Biochemist: A glutamate on one target helix meets lysine, tyrosine and leucine side chains from our starting nanobody. The target is a Spo0A C-terminal domain-containing protein from Eubacteriales.

Its sequence is: MSYECDYDTRIESIVANQLISIGVPPHLKGFIYLRDAIILMAHNHELFANATTRLYHVIAHHYAINASMVERSMRNAIRITFERSPSPVKAELFSTLLDPGRDRPTNAMFIATVAQQARYGL

The nanobody starts as: QVQLVESGGGSVQAGGSLRLSCAASGYTRPLYLIGWFRQAPGKEREGVAALKKLYGRYYYADSVKGRFTVSLDNAKNTVYLQMNSLKPEDTALYYCAATLEYSLGPLRPGSYEYWGQGTQVTVSA

In silico complex, binder last:
């Protein structure tokens, strides 16, 4: 097994584990789309940084659905996640990033935060 | 039902090249992972190369890195394995494999749901 295979596997495992630890329900379509978006950004940071719309289109073409469905599914998964009881991981990753009075991150903020952690091991 | 058909196997002298093809059909959802495996007599099946299509990521066993290349022809739904600088140790039955399901281990046989029948590659000294 090559070094790059081990590296990619570690990043993807971190992403999957972080989504579960944050509390994203794994049965939601948004879980799948968030996972893919985060992995895409972690592997191709320069291409996808500040380009969340590009993530929607890449994922939408893969699943043969429209980009608005990808966006809404992600947003719904995040909403459900942040309406649930706090988790230590959720608080650690997002409590200092949210403006006062906000109850959840945007899709872009969520994806970027988890991708950065997966790349750098926070 | 996903069907995988390999072709392009044969005999070649050491230092030679072969190109294997894997034609995939019968899937109703996007393939997640497409890979090449090989099994020599008396040995366990081992991962050779793989592609995670959505992410555009390619994976190679250390033993073939720099000599083998995976490529994809989306128009033909065909994955290729270009094998250069072949060695006698590369002699094996080569399998194409695929799965629709997310998996972390692209070179692990257990990650794959569907398998072809195999194509023989023989490299003589």
């Amino acid at each position: 097994m090559s070094y790059e295979c081990d590296y990619d596997t570690r990043i993807e495992s971190i992403v999957a584990n972080q989504l579960i630890s944050i509390g994203v329900p794994p049965h939601l379509k948004g879980f799948i789309y968030l996972r893919d978006a985060i992995i895409l950004m972690a592997h191709n940071h320069e291409l996808f940084a500040n380009a969340t719309t590009r993530l929607y289109h890449v994922i939408a073409h893969h699943y043969a659905i429209n980009a608005s469905m990808v966006e809404r599914s992600m947003r719904n998964a995040i909403r459900i996640t942040f309406e649930r009881s706090p988790s230590p991981v959720k608080a650690e990753l997002f409590s200092t990033l949210l403006d006062p009075g906000r109850d959840r991150p945007t899709n872009a903020m969520f994806i970027a935060t988890v991708a950065q952690q997966a790349r750098y091991g926070l | 039902q996903v069907q995988l058909v390999e072709s392009g196997g044969g005999s070649v002298q050491a230092g030679g090249s072969l190109r294997l093809s894997c034609a995939a059909s019968g899937y109703t959802r996007p393939l997640y992972l497409i890979g090449w495996f090989r099994q020599a007599p008396g040995k366990e099946r081992e991962g050779v190369a793989a592609l995670k299509k959505l992410y555009g990521r390619y994976y190679y066993a250390d033993s073939v890195k720099g000599r083998f290349t995976v490529s994809l022809d989306n128009a033909k739904n065909t994955v290729y394995l270009q094998m250069n600088s072949l060695k006698p140790e590369d002699t094996a039955l080569y399998y194409c494999a695929a799965t629709l399901e997310y998996s972390l281990g692209p070179l692990r046989p257990g990650s794959y749901e569907y398998w072809g029948q195999g194509t023989q590659v023989t490299v003589s000294a």

Structural biologist: That glutamate is E12, numbering each chain sequentially, without an antibody scheme. Every structure and binding outcome we discuss is computed, not measured. Each candidate is compared with the baseline, the best design so far.

Biochemist: The binder's R108, in CDR3, rests against the target's M1. Is complex formation favoured or disfavoured by R to W at position 108?

Structural biologist: Disfavoured, in the prediction, so arginine stays. No reliable pose emerges, leaving no contacts to explain why.

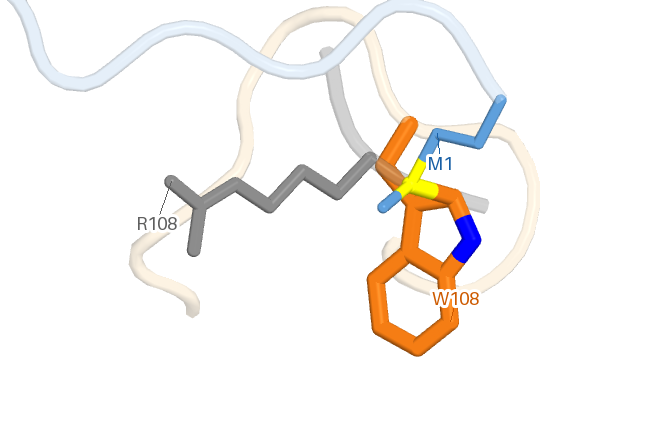
R to W at position 108 near target M1, with the old side chain gray, the new one orange and target residues blue. Here and below, any dashes link polar atoms that lie close in one sampled model; the text goes by what most predictions agree on, which may be fewer bonds.

Biochemist: Take P to G at position 30, Y to H at position 32 and R to L at position 57. In CDR1, P30 contacts target H62 and Y32 grazes E12; in CDR2, R57 salt-bridges target D8 and contacts H43. Do these weaken the interaction?

Structural biologist: No, the predicted interaction tightens, and this becomes the baseline. G30 hydrogen-bonds to H62, backbone to backbone, H32 has no stable partner, and L57 keeps H43. The pose shifts: binder R29 reaches target Y63, binder Y59 leaves C5 and moves its hydrogen bond from D8 to E12, and binder L104 loses its backbone bond to T9. Glycine's flexibility may help, but no mutation can be credited individually.

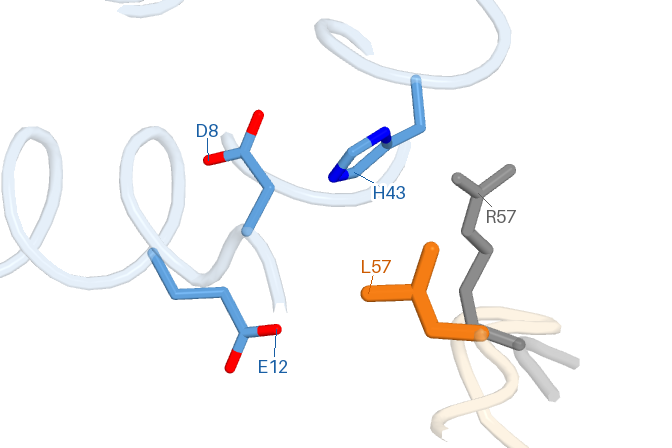
R to L at position 57, with target D8, E12 and H43.

Biochemist: Y55 in CDR2 hydrogen-bonds to target D36 and lies against D36, I39 and L40. Evaluate the effect of Y to F at position 55 on affinity.

Structural biologist: Predicted affinity decreases. Phenylalanine keeps the packing, and the binder's framework D62 gains target D6, but the bond to D36 disappears. The hydroxyl probably earns its place through that bond.

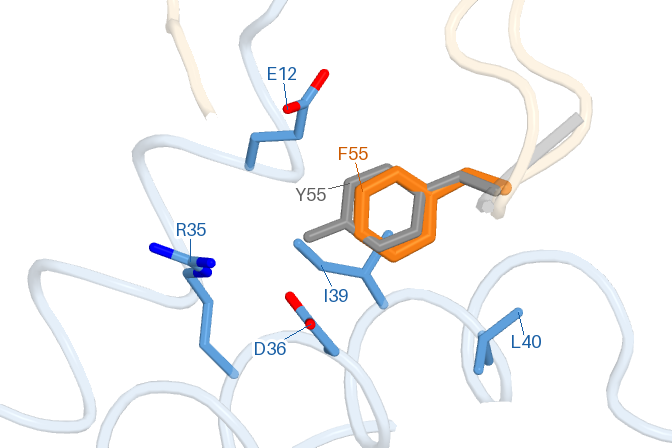
Y to F at position 55, with target D36, I39 and L40.

Biochemist: Against those same target residues, what's the effect of Y to H at position 55?

Structural biologist: Negative, and strongly so in the prediction. Yet histidine retains the D36 bond and the same neighbours, while binder L57 and Y102 gain packing against E12. The contacts don't explain the drop; perhaps the site needs tyrosine's larger ring as well as a donor.

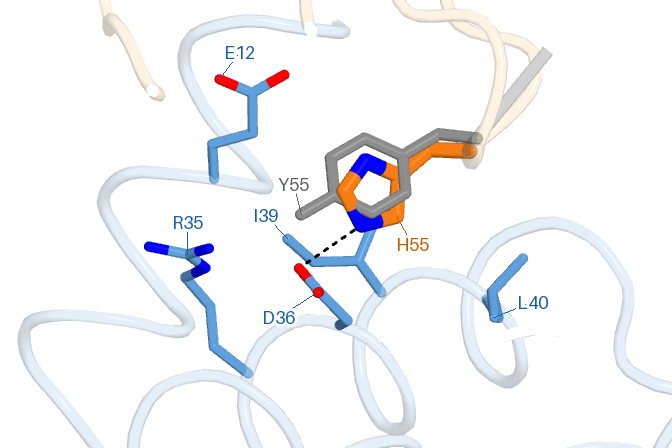
Y to H at position 55, with target D36, I39 and L40.

Biochemist: Consider G to S at position 30, H to Y at position 32 and K to P at position 53. G30 bonds to target H62's backbone; the others lack stable contacts. Is complex formation favoured?

Structural biologist: It is predicted to be disfavoured. S30 keeps the bond and leans on H62, Y32 brushes E12 and H62, and P53 has no lasting contact. Binder Y102 loses its E12 hydrogen bond, but the cause can't be assigned to any one mutation.

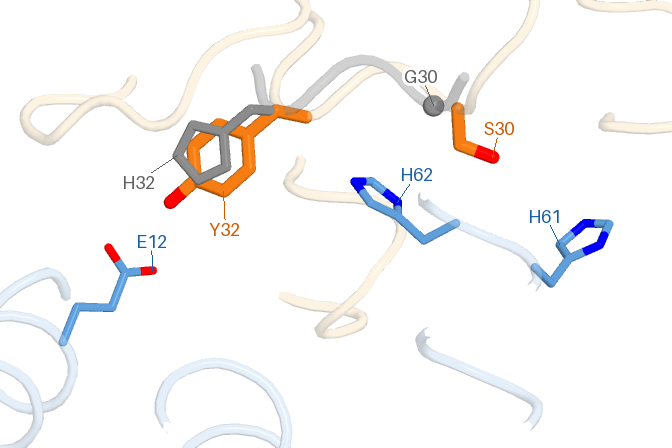
G to S at position 30 and H to Y at position 32, with target E12, H61 and H62.

Biochemist: K52 in CDR2 lies against target E12 and forms a salt bridge with it. Does K to N at position 52 weaken the interaction?

Structural biologist: Yes, the modelled interaction weakens greatly, and the binder can't be placed with confidence. Asparagine is shorter and neutral, so losing the charge pair is the likely reason.

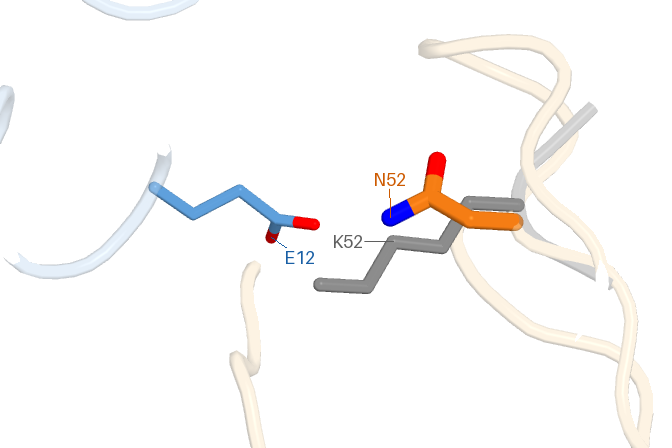
K to N at position 52, laid onto the baseline's pose, with target E12.

Biochemist: Y102 in CDR3 hydrogen-bonds to target E12 and contacts R35. Evaluate Y to F at position 102.

Structural biologist: Computed affinity increases, and the mutation joins the baseline. F102 gives up the hydrogen bond, keeps R35 and adds target A16 and I39. Without its hydroxyl, the ring presumably settles better on that nonpolar patch, while E12 still has binder K52 and Y59.

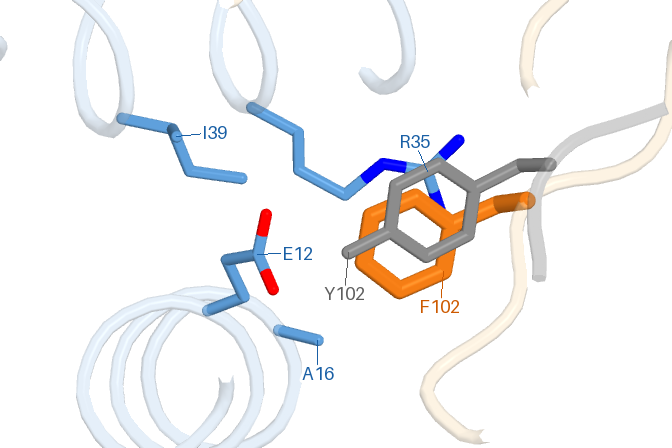
Y to F at position 102, with target E12, A16, R35 and I39.

Biochemist: L54 in CDR2 sits among target D36, L40 and H62. What does L to I at position 54 do to binding?

Structural biologist: Negative, as modelled. Isoleucine keeps D36 and H62 but misses L40, possibly because branching nearer the backbone changes its reach.

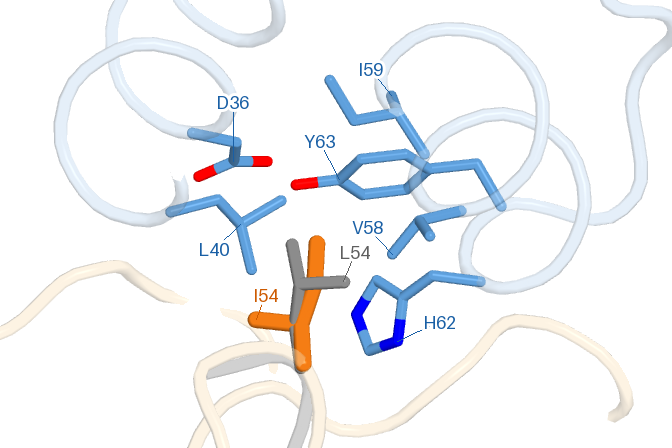
L to I at position 54, with target D36, L40 and H62.

Biochemist: Now combine L to N at position 31, L to F at position 54 and L to F at position 104. L31 skims target H62, L54 sits as before, and L104 contacts target E12 and S13. Is the complex favoured or disfavoured?

Structural biologist: Heavily disfavoured in the prediction, with no dependable pose. The rings may crowd the interface, though their effects can't be separated from the asparagine's.

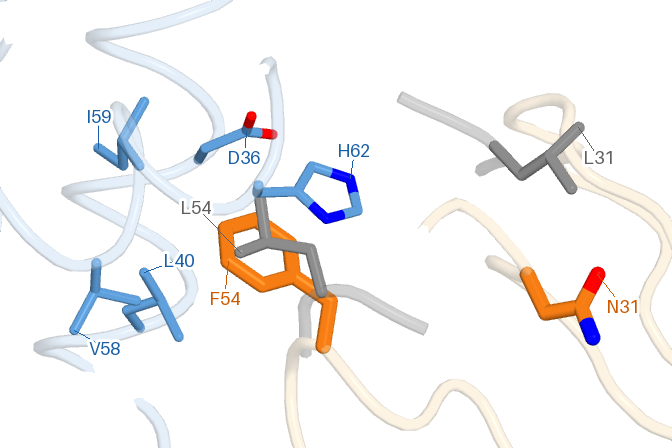
L to F at position 54 and L to N at position 31, with target D36, L40 and H62.

Biochemist: Does L to W at position 104 alone, beside target E12 and S13, weaken the interaction?

Structural biologist: Yes, it is predicted to weaken sharply. Tryptophan keeps those neighbours and reaches A16, but binder Y59 loses its E12 bond and binder F102 loses I39. Its bulk seems to disturb the surrounding contacts.

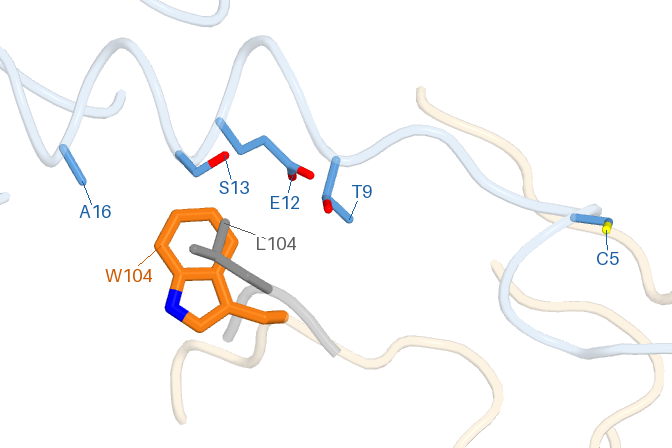
L to W at position 104, with target E12, S13 and A16.

Biochemist: In this baseline, binder R108 has no consistent target contact. Evaluate R to S at position 108.

Structural biologist: Expected affinity decreases. Serine has no stable partner either, so direct contacts offer no explanation. Arginine's charge might complement the target's acidic N-terminal stretch from a distance.

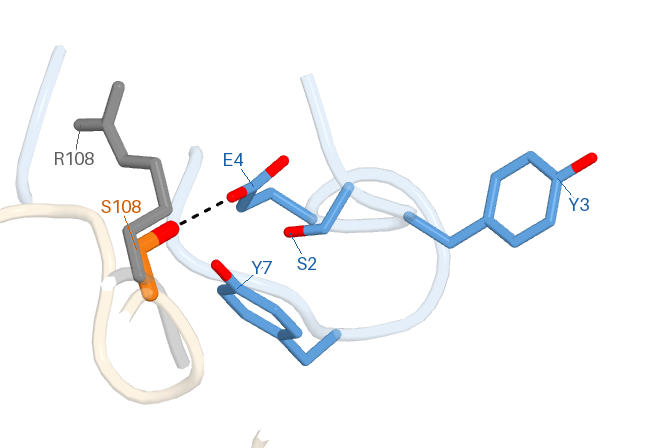
R to S at position 108, with target S2, Y3, E4 and Y7.

Biochemist: K53 in CDR2 also lacks a stable target partner. What's the effect of K to P at position 53 by itself?

Structural biologist: Positive, by prediction, and it enters the baseline. Proline makes no lasting contact, but may stiffen the loop between binder K52 and L54. It also appears in an earlier losing combination, so a group's result need not apply to each member.

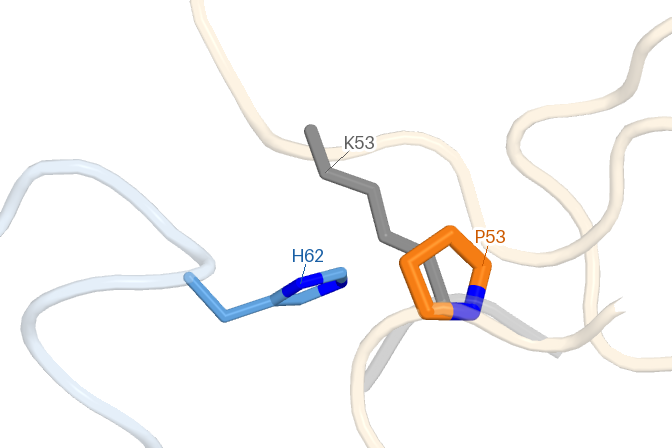
K to P at position 53, with target H62.

Biochemist: Take L to P at position 31, L to G at position 104 and L to F at position 107. L31 grazes target H62, L104 contacts E12 and S13, and L107 has no regular partner. Is complex formation favoured?

Structural biologist: Disfavoured, as computed. P31 still grazes H62, while G104 and F107 make no stable contact. Binder R29 and H32 gain hydrogen bonds to H62 and E12 respectively, but Y59 loses its E12 bond and F102 loses R35 and I39. The resemblance to the tryptophan candidate suggests that L104 supports its neighbours, although it isn't isolated here.

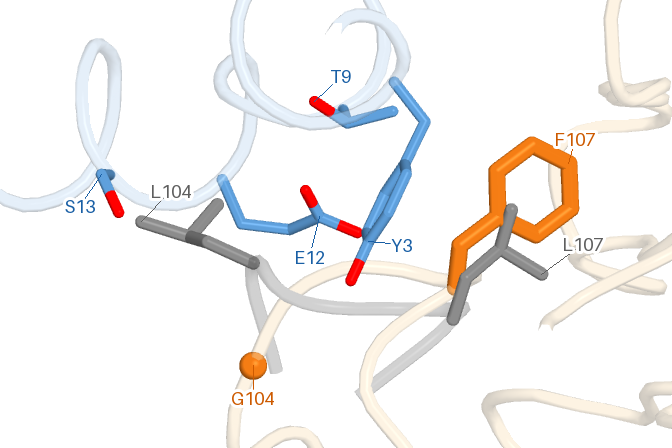
L to G at position 104 and L to F at position 107, with target Y3, T9, E12 and S13.

Biochemist: Consider L to N at position 54, Y to A at position 55 and R to K at position 108. L54 now contacts target D36 and H62, Y55 holds D36, I39 and L40, and R108 brushes Y3. Does the interaction weaken?

Structural biologist: Yes, severely in the prediction, and no trustworthy pose remains. Removing Y55's ring and hydroxyl is a plausible cause, since milder changes there already hurt, but the other mutations may contribute.

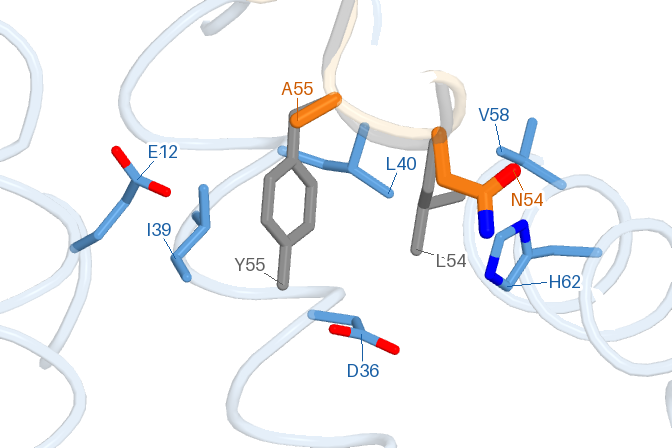
Y to A at position 55 and L to N at position 54, laid onto the baseline's pose, with target D36, I39, L40 and H62.

Biochemist: Evaluate L to P at position 31, F to Y at position 102 and R to N at position 108. F102 covers target A16, R35 and I39, while L31 and R108 only skim H62 and Y3.

Structural biologist: Predicted affinity decreases steeply. Y102 keeps only R35, P31 still skims H62, N108 has no stable contact, and binder L104 loses S13. This fits a patch that prefers phenylalanine, though the loss of charge at 108 may also matter.

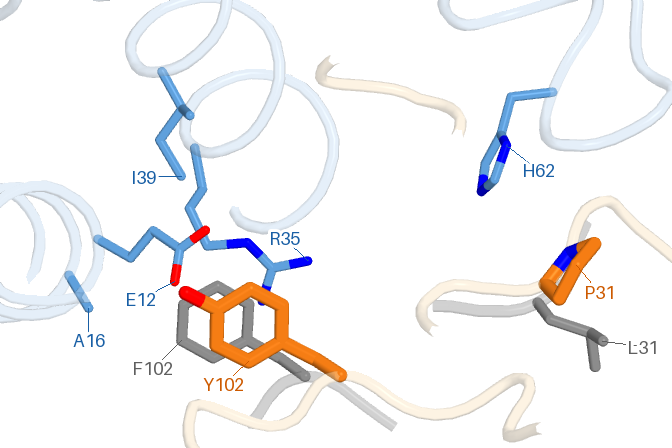
F to Y at position 102 and L to P at position 31, with target A16, R35, I39 and H62.

Biochemist: With R108 just brushing target Y3, what's the effect of R to K at position 108 alone?

Structural biologist: Neutral, as predicted, so the baseline keeps arginine. Lysine lightly touches target D6 instead. Set beside serine, this suggests that positive charge counts for more here than a particular contact.

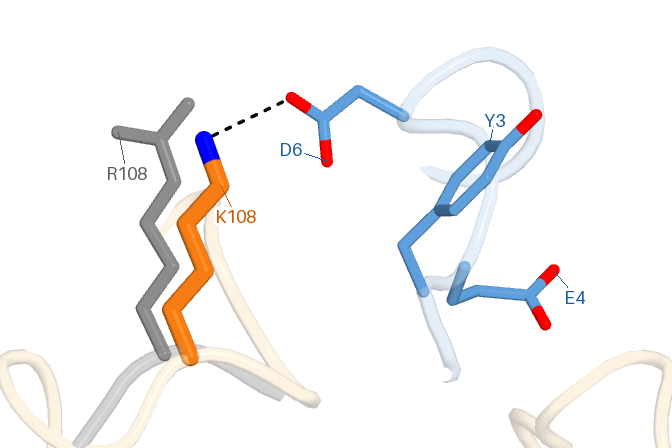
R to K at position 108, with target Y3, E4 and D6.

Biochemist: Take R to V at position 29, Y to H at position 58 and P to L at position 106. R29 rests on target Y63, Y58 grazes D8, and P106 lies against T9. Is the complex favoured or disfavoured?

Structural biologist: Strongly disfavoured, as modelled, with no convincing placement of the binder. Losing R29's packing or P106's constraint on CDR3 could be responsible, but the mutations can't be disentangled.

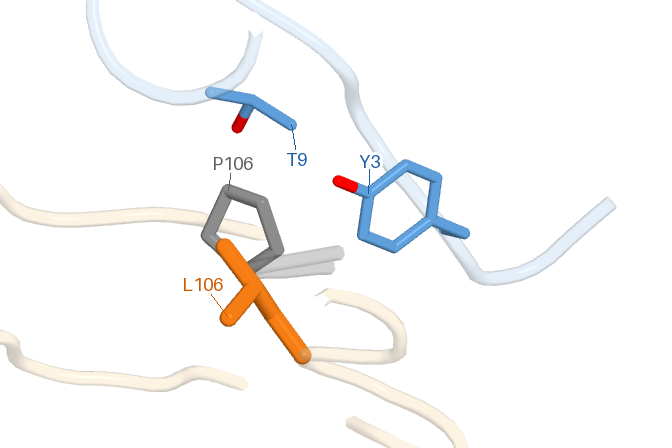
P to L at position 106, with target Y3 and T9.

Biochemist: Does L to I at position 54 weaken the interaction in the present baseline, where leucine follows P53 and contacts target D36 and H62?

Structural biologist: No, the predicted interaction is essentially unaffected, and leucine stays. The pose shifts, but isoleucine keeps D36 and H62. Here leucine has no L40 contact to lose, which may explain why the earlier penalty disappears.

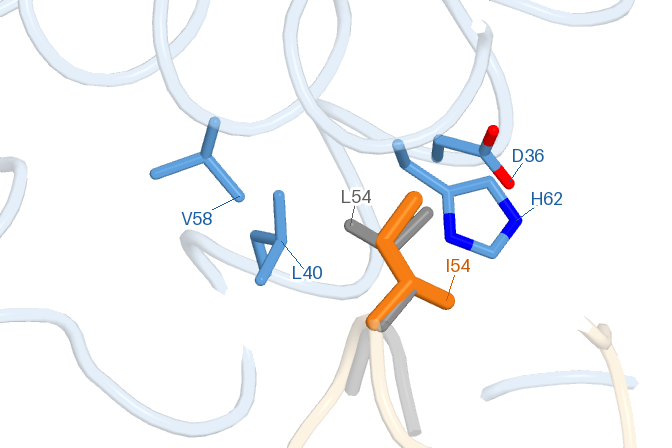
L to I at position 54, with target D36, L40, V58 and H62.

Biochemist: Which design comes out best overall?

Structural biologist: The one carrying G30, H32, P53, L57 and F102. It is predicted to bind far better than the start, with a confidently modelled interface.

Its sequence is: QVQLVESGGGSVQAGGSLRLSCAASGYTRGLHLIGWFRQAPGKEREGVAALKPLYGLYYYADSVKGRFTVSLDNAKNTVYLQMNSLKPEDTALYYCAATLEFSLGPLRPGSYEYWGQGTQVTVSA

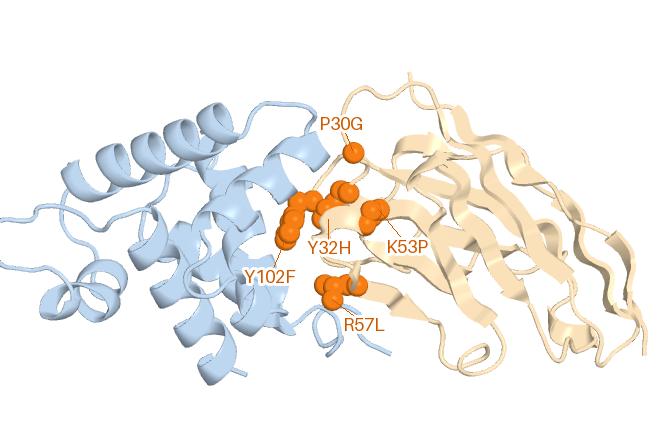
The final complex, with the target pale blue, the binder pale orange and side chains that differ from the start as orange spheres.

Biochemist: What does this target want from a binder?

Structural biologist: The predictions favour polar partners for its acidic residues, with closely fitted packing around them. Binder K52 supplies a positive charge to target E12, joined by Y59's hydroxyl. Binder Y55 supplies both a hydroxyl for D36 and a large ring for I39 and L40. Phenylalanine at 102 suits target A16, R35 and I39, while leucine fits at 54 and 104. Binder R29, G30, L57 and P106 complete the interface, though their individual worth is unresolved.

Away from firm contacts, the predictions favour proline at 53 and a positive charge at 108. They argue against neutralising position 52, shrinking Y55 or removing its hydroxyl, restoring the hydroxyl at 102, and putting a bulky ring at 104.